# Minibinder design against a YolD-like family protein

The target is a YolD-like family protein from Flavobacteriaceae.

Target sequence: MTTTFKPIEKEAIADLIFPVTDVLTDKHEILQRKQDLERAMVIGNTEHVKIEIFFEDDKEQYVTNTTVWAVTPEHIVLKKGVTIPIKRIYRII

Starting binder sequence: SEEDELIAEFAKEIASASSYKALRKILIRFAREVIRREGIEADFSDEELTEILRRALRKLRHRAGGLSLEEFLRELAKEVIEEARKELQ

Here is the predicted structure of the unmutated complex.
């Protein structure tokens, strides 16, 4: 295992450039990613729990610790309205 | 069943929520409808329902991995009912 995700603050995410490709290829993992994000949105709305979101822009892999406010078909919306394309997310914890 | 239809309808609303505030209103309506359909005769305020949801979600969040949104809402409904009954004691 050589994967290392760099911490990034949500305010810096707006400057990232995201490819249109999906970082996942497995159909089960893709479905589970969406389900996990939807549950995290519900939990975060009521419990105010921050989660770790592992994702990748065009150059590097990042992790950010924040709350998911909304899940659209193409993006998640984080606290303060910052967005990440769902296809660029590996997993959440 | 009517429970299955309720869960499916709310899952669709939740998945389509575009803001934090909209989602909060949907969740409060979900809790209220679950309680009403269970036959619990109580007029909980939005604040009380928010607290019921918080307690229910606190119990559920550690065991919800792998669940679809509909499966998750079904479990949440069960916890909401239990918390609502405790609130009336």
């Amino acid at each position: 295992m050589t994967t290392t995700f760099k911490p990034i603050e949500k305010e810096a995410i707006a400057d990232l450039i995201f490819p249109v490709t999906d970082v996942l290829t497995d159909k089960h993992e893709i479905l589970q990613r969406k389900q996990d994000l939807e549950r995290a949105m519900v939990i975060g709305n009521t419990e105010h729990v921050k989660i770790e979101i592992f994702f990748e822009d065009d150059k590097e892999q990042y992790v950010t610790n924040t709350t998911v406010w909304a899940v659209t078909p193409e993006h998640i919306v984080l606290k303060k309205g910052v967005t990440i394309p769902i296809k660029r997310i590996y997993r959440i914890i | 069943s009517e429970e299955d239809e309720l869960i499916a309808e709310f899952a669709k609303e939740i998945a389509s929520a575009s803001s934090y505030k909209a989602l909060r209103k949907i969740l409060i309506r979900f809790a209220r409808e679950v309680i009403r359909r269970e036959g619990i005769e109580a007029d909980f305020s939005d604040e009380e329902l928010t607290e019921i949801l918080r307690r229910a979600l606190r119990k559920l969040r550690h065991r919800a991995g792998g669940l679809s949104l509909e499966e998750f809402l079904r479990e949440l409904a069960k916890e909401v009912i239990e918390e609502a009954r405790k609130e009336l004691q």

All structures and binding outcomes described here came from computation, not from measurement.

## 1. A15->T

The change A15->T was predicted to be beneficial relative to the starting binder. In the binder's first helix, alanine had only grazed target E38 and V71, whereas threonine packed against E38. Binder R24 and R58 also gained packing with target N45 and E47, respectively. The slightly larger side chain probably closed a gap, and this mutant became the working design.

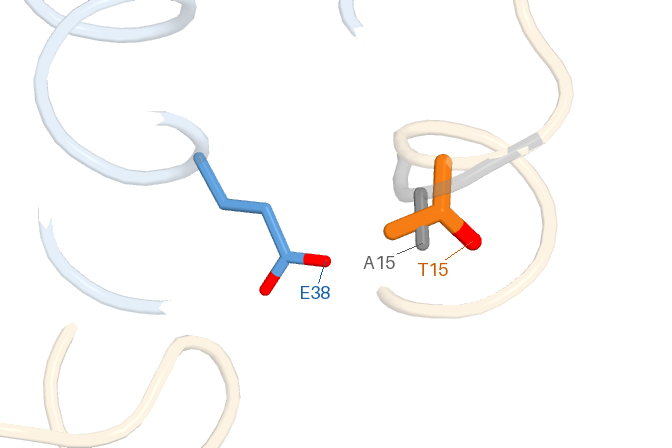
A15->T beside target E38, with the old side chain in gray, the new one in orange and the target in blue. In every panel, a dashed line is a polar contact in that particular model; the description keeps to bonds found in a majority of the models.

## 2. R54->Y and G65->I

Together, R54->Y and G65->I were predicted to be strongly deleterious. Binder R54, in helix 3, had rested against target E47, and the loop residue G65 had brushed target R39. The mutant could not be placed reliably on the target. Losing a positive charge near E47 or stiffening the loop with isoleucine could each have been responsible.

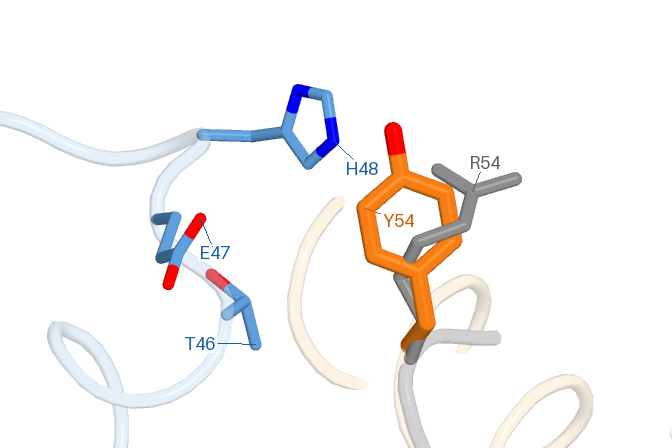
R54->Y with target T46, E47 and H48.

## 3. A64->S

A64->S was predicted to be neutral and was not kept. Both residues at this binder loop position made a hydrogen bond to target R39 through their backbone, which may explain why an added hydroxyl mattered so little.

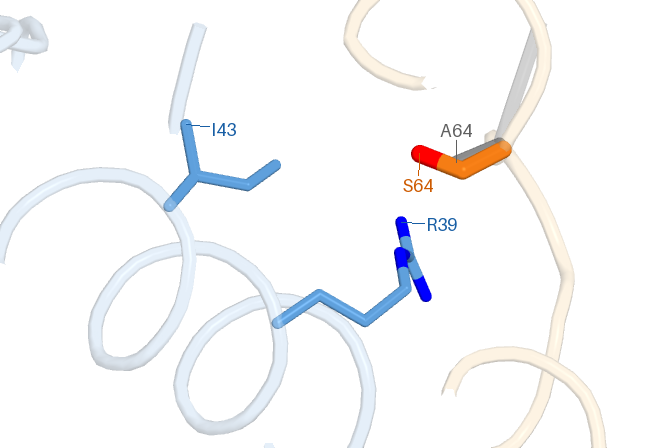
A64->S near target R39 and I43.

## 4. Y20->E and L67->V

The prediction for Y20->E with L67->V was strongly deleterious. In binder helix 2, Y20 had packed against target N45 and W69 and formed hydrogen bonds with N45 and H48. The backbone of loop residue L67 had bonded to target R39. No trustworthy complex emerged for the mutant. Glutamate probably replaced the aromatic surface poorly, although valine may also have disturbed the loop.

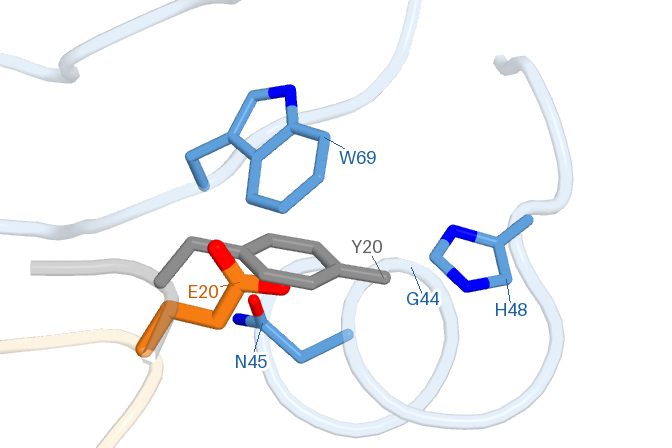
Y20->E among target G44, N45, H48 and W69.

## 5. H62->K

On its own, H62->K was predicted to be strongly deleterious. This binder loop histidine had no persistent contact with the target, yet the lysine mutant lacked a well-defined binding mode. The contacts did not explain the result.

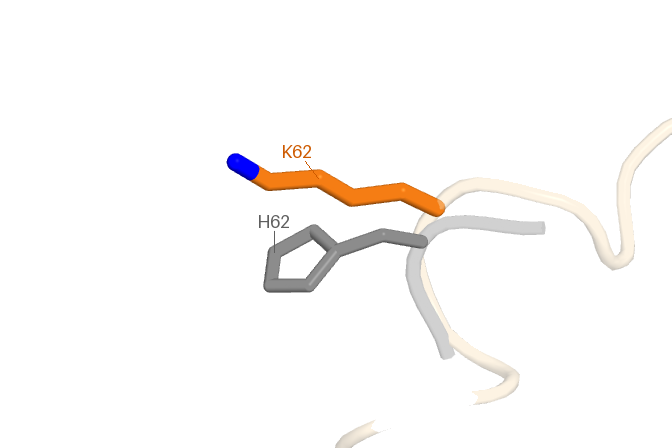
H62->K, with no target residue close enough to be drawn.

## 6. L27->I and S68->Y

Combining L27->I and S68->Y was predicted to be highly deleterious. Binder L27, in helix 2, had lain against target V42 and N45, while loop residue S68 had only skimmed target Q35. The mutant's placement was uncertain. Either the different branching of isoleucine or the bulk of tyrosine may have spoiled the fit.

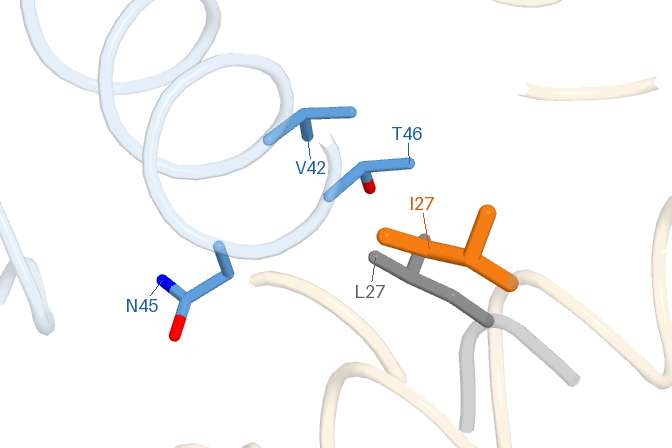
L27->I facing target V42, N45 and T46.

## 7. Y20->T

The single change Y20->T was predicted to be strongly deleterious. With the binder's tyrosine gone from its site against target N45, H48 and W69, no convincing complex remained. Threonine retained a hydroxyl but was probably too short to reach across to W69.

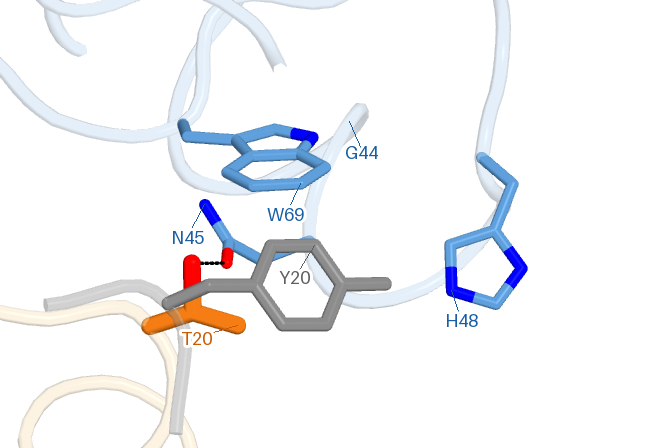
Y20->T with target G44, N45, H48 and W69.

## 8. Y20->S and R24->S

A mutant carrying Y20->S and R24->S was predicted to be severely deleterious. Both original helix 2 residues had packed against target N45 and formed hydrogen bonds with it, and the mutant had no dependable bound arrangement. Two serines presumably left this patch uncovered. Since shortening position 20 alone had already been costly, the contribution of R24 remained unclear.

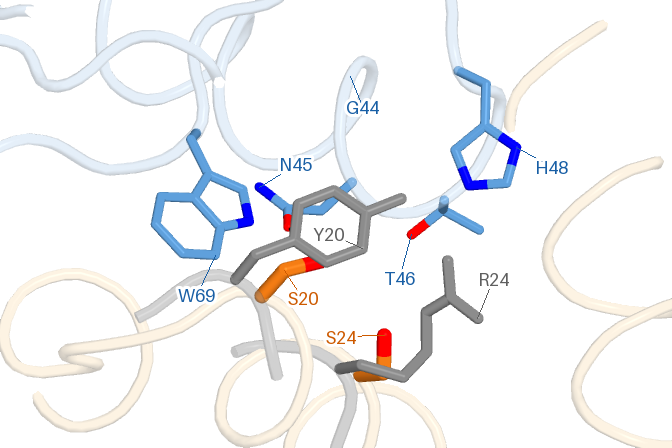
Y20->S and R24->S near target G44, N45, T46, H48 and W69.

## 9. Y20->R and L69->F

Y20->R together with L69->F was predicted to be beneficial. Binder R20 kept the packing on target W69 and a hydrogen bond to N45, though not the bond to H48. In helix 4, L69 had scarcely reached target E38 and V42, whereas F69 packed against both and against R39.

Elsewhere, binder L57 gained packing on target V42 and the L67 backbone bonded to target Q32, while binder R24 and L27 lost some contact with N45. Arginine's long side chain plausibly stood in for tyrosine while phenylalanine filled more space, but neither change was tested alone. Both joined T15 in the working design.

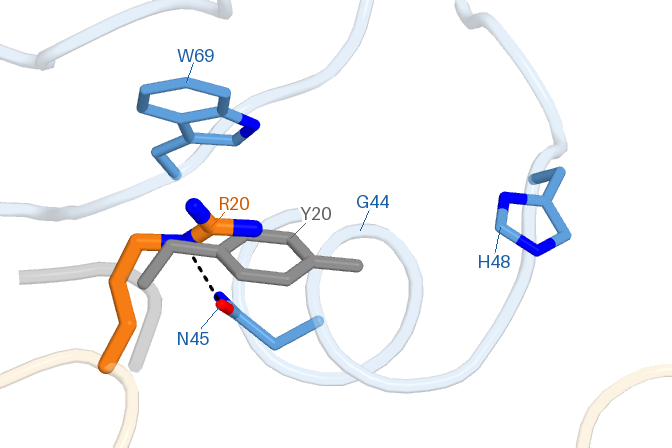
Y20->R beside target G44, N45, H48 and W69.

## 10. L23->G and R61->K

The pair L23->G and R61->K was predicted to be deleterious. Binder L23, in helix 2, had packed against target M41 and N45, and glycine held no lasting contact. In helix 3, K61 kept light contact with target I43 and V49 but no longer reached E47. Binder R20 exchanged its hydrogen bond to target N45 for one to H48, and the bond from L67 to target Q32 disappeared. Lost hydrophobic packing at position 23 was a plausible cause, though it was not isolated.

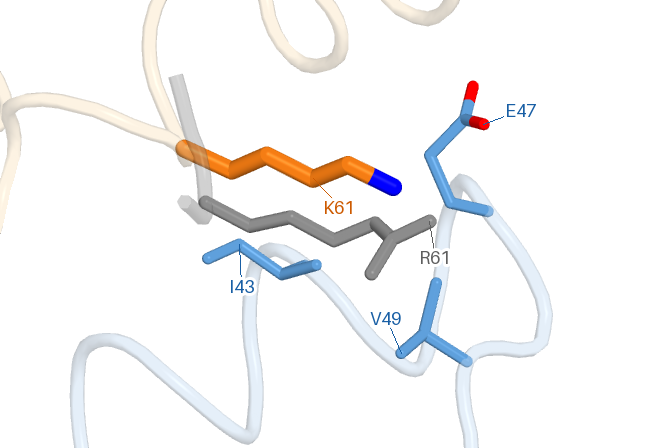
R61->K near target I43, E47 and V49.

## 11. T15->H and F72->Y

For T15->H with F72->Y, the predicted effect was strongly deleterious. Binder H15 kept the packing on target E38 and added a hydrogen bond to it. In helix 4, F72 had covered target R39 and V42, but Y72 retained only R39. Binder R24 also traded its bond to the backbone of target N45 for packing. The tyrosine hydroxyl may have suited the nonpolar surface around V42 poorly, although histidine could have contributed too. The new hydrogen bond did not rescue the pair.

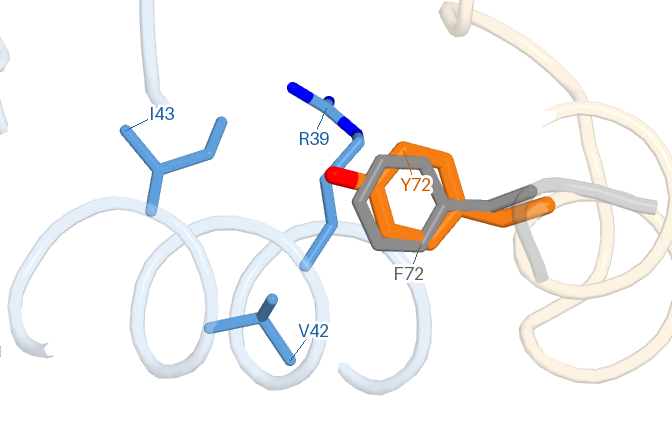
F72->Y with target R39, V42 and I43.

## 12. F69->N

F69->N was predicted to be highly deleterious. The binder's phenyl ring had spanned target E38, R39 and V42, and the asparagine mutant could not be positioned with confidence. A small polar amide was probably a poor match for valine and the aliphatic stems of the two charged residues.

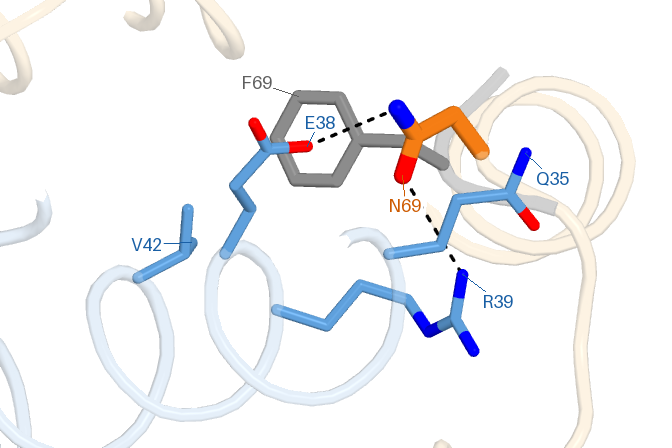
F69->N facing target Q35, E38, R39 and V42.

## 13. S68->H

The change S68->H was predicted to be strongly deleterious. In the binder loop, serine had brushed target Q35, and histidine extended this light contact to L31 and Q32. The backbone of binder G66 also gained a hydrogen bond to Q32. These additions did not account for the outcome, though a larger residue may have strained the loop.

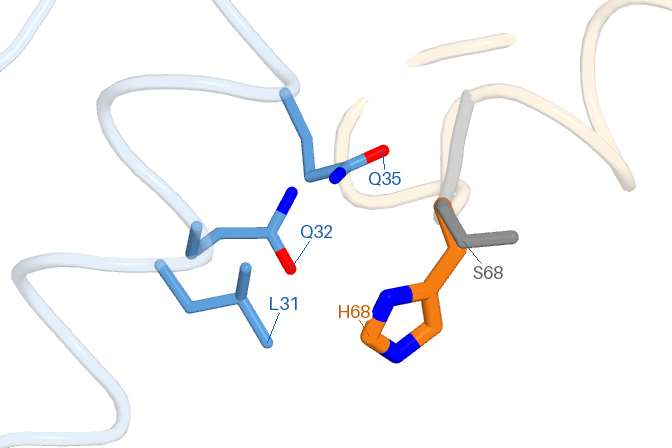
S68->H beside target L31, Q32 and Q35.

## 14. L57->V and G65->K

Together, L57->V and G65->K were predicted to be beneficial. In binder helix 3, L57 had packed against target V42 and T46, while V57 met I43 and T46. K65, like glycine, only grazed target R39. Binder R54 gained a salt bridge with target E47, and R61 settled against target I43. The shorter valine may have let the helix sit closer, but its effect could not be separated from that of lysine. Both changes entered the working design.

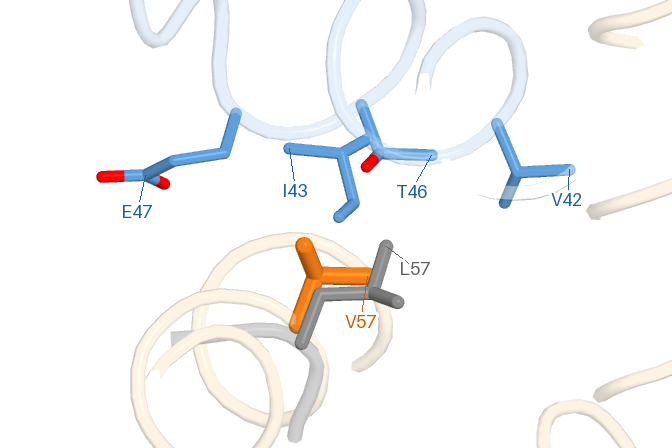
L57->V among target V42, I43, T46 and E47.

## 15. R54->W and F72->M

The mutant with R54->W and F72->M was predicted to be severely deleterious. Binder R54 had packed and formed a salt bridge with target E47, and F72 had rested on target R39 and V42. No reliable complex was obtained. Loss of the charge pair, the phenyl ring or both could explain this.

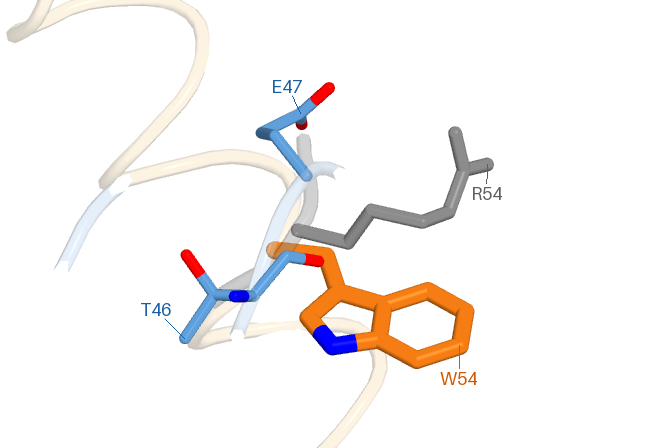
R54->W near target T46 and E47.

## 16. L23->V

L23->V was predicted to be beneficial. Valine preserved the binder's packing on target M41 and N45 and added A70. Binder I14 gained packing on M41, as did R24 on N45, although the hydrogen bonds from R20 to target N45 and from L67 to target Q32 were lost. A compact hydrophobic residue apparently allowed a snugger fit, and the change was kept.

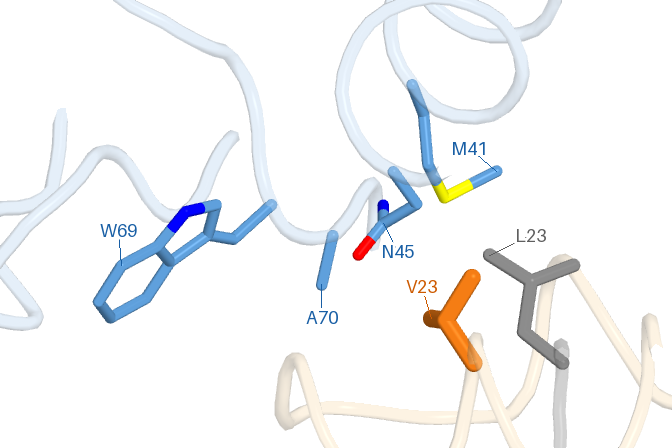
L23->V with target M41, N45, W69 and A70.

## Final design and target preferences

The best design carried A15->T, Y20->R, L23->V, L57->V, G65->K and L69->F. It was predicted to be far better than the starting binder, with a confidently modelled interface.

Final binder sequence: SEEDELIAEFAKEITSASSRKAVRKILIRFAREVIRREGIEADFSDEELTEILRRAVRKLRHRAKGLSFEEFLRELAKEVIEEARKELQ

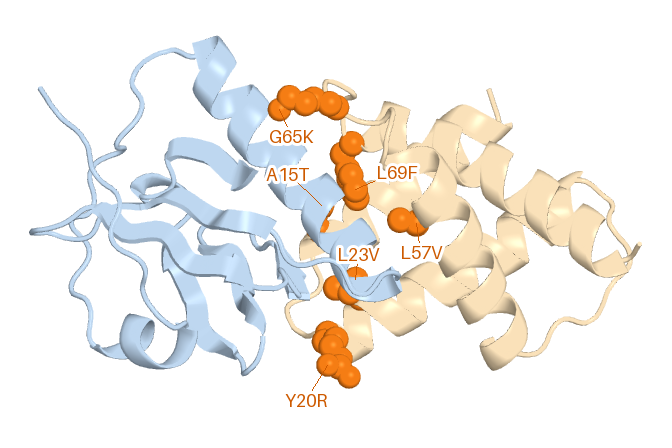
The final complex, with the target in pale blue, the binder in pale orange and side chains that differ from the start as orange spheres.

The predictions favored nonpolar coverage of the target helix from E38 to T46. Compact valines suited binder positions 23 and 57, alongside I14 on target M41, T15 on E38 and L27 on V42. Phenylalanines were preferred at binder positions 69 and 72, over target R39 and V42.

Around this core, the favored designs placed a long side chain, tyrosine or arginine, at binder position 20 against target W69. They retained binder R24 at target N45, positively charged R54 and R58 near target E47, and R61 on target I43. The backbones of binder A64 and L67 bonded to target R39.

The predictions disfavored short polar residues at binder positions 20 and 69, as well as H62->K and S68->H, even though those two loop positions had little contact with the target. Glycine at 23, aromatic residues at 54 and replacements of F72 also looked best avoided, although that evidence came only from paired changes.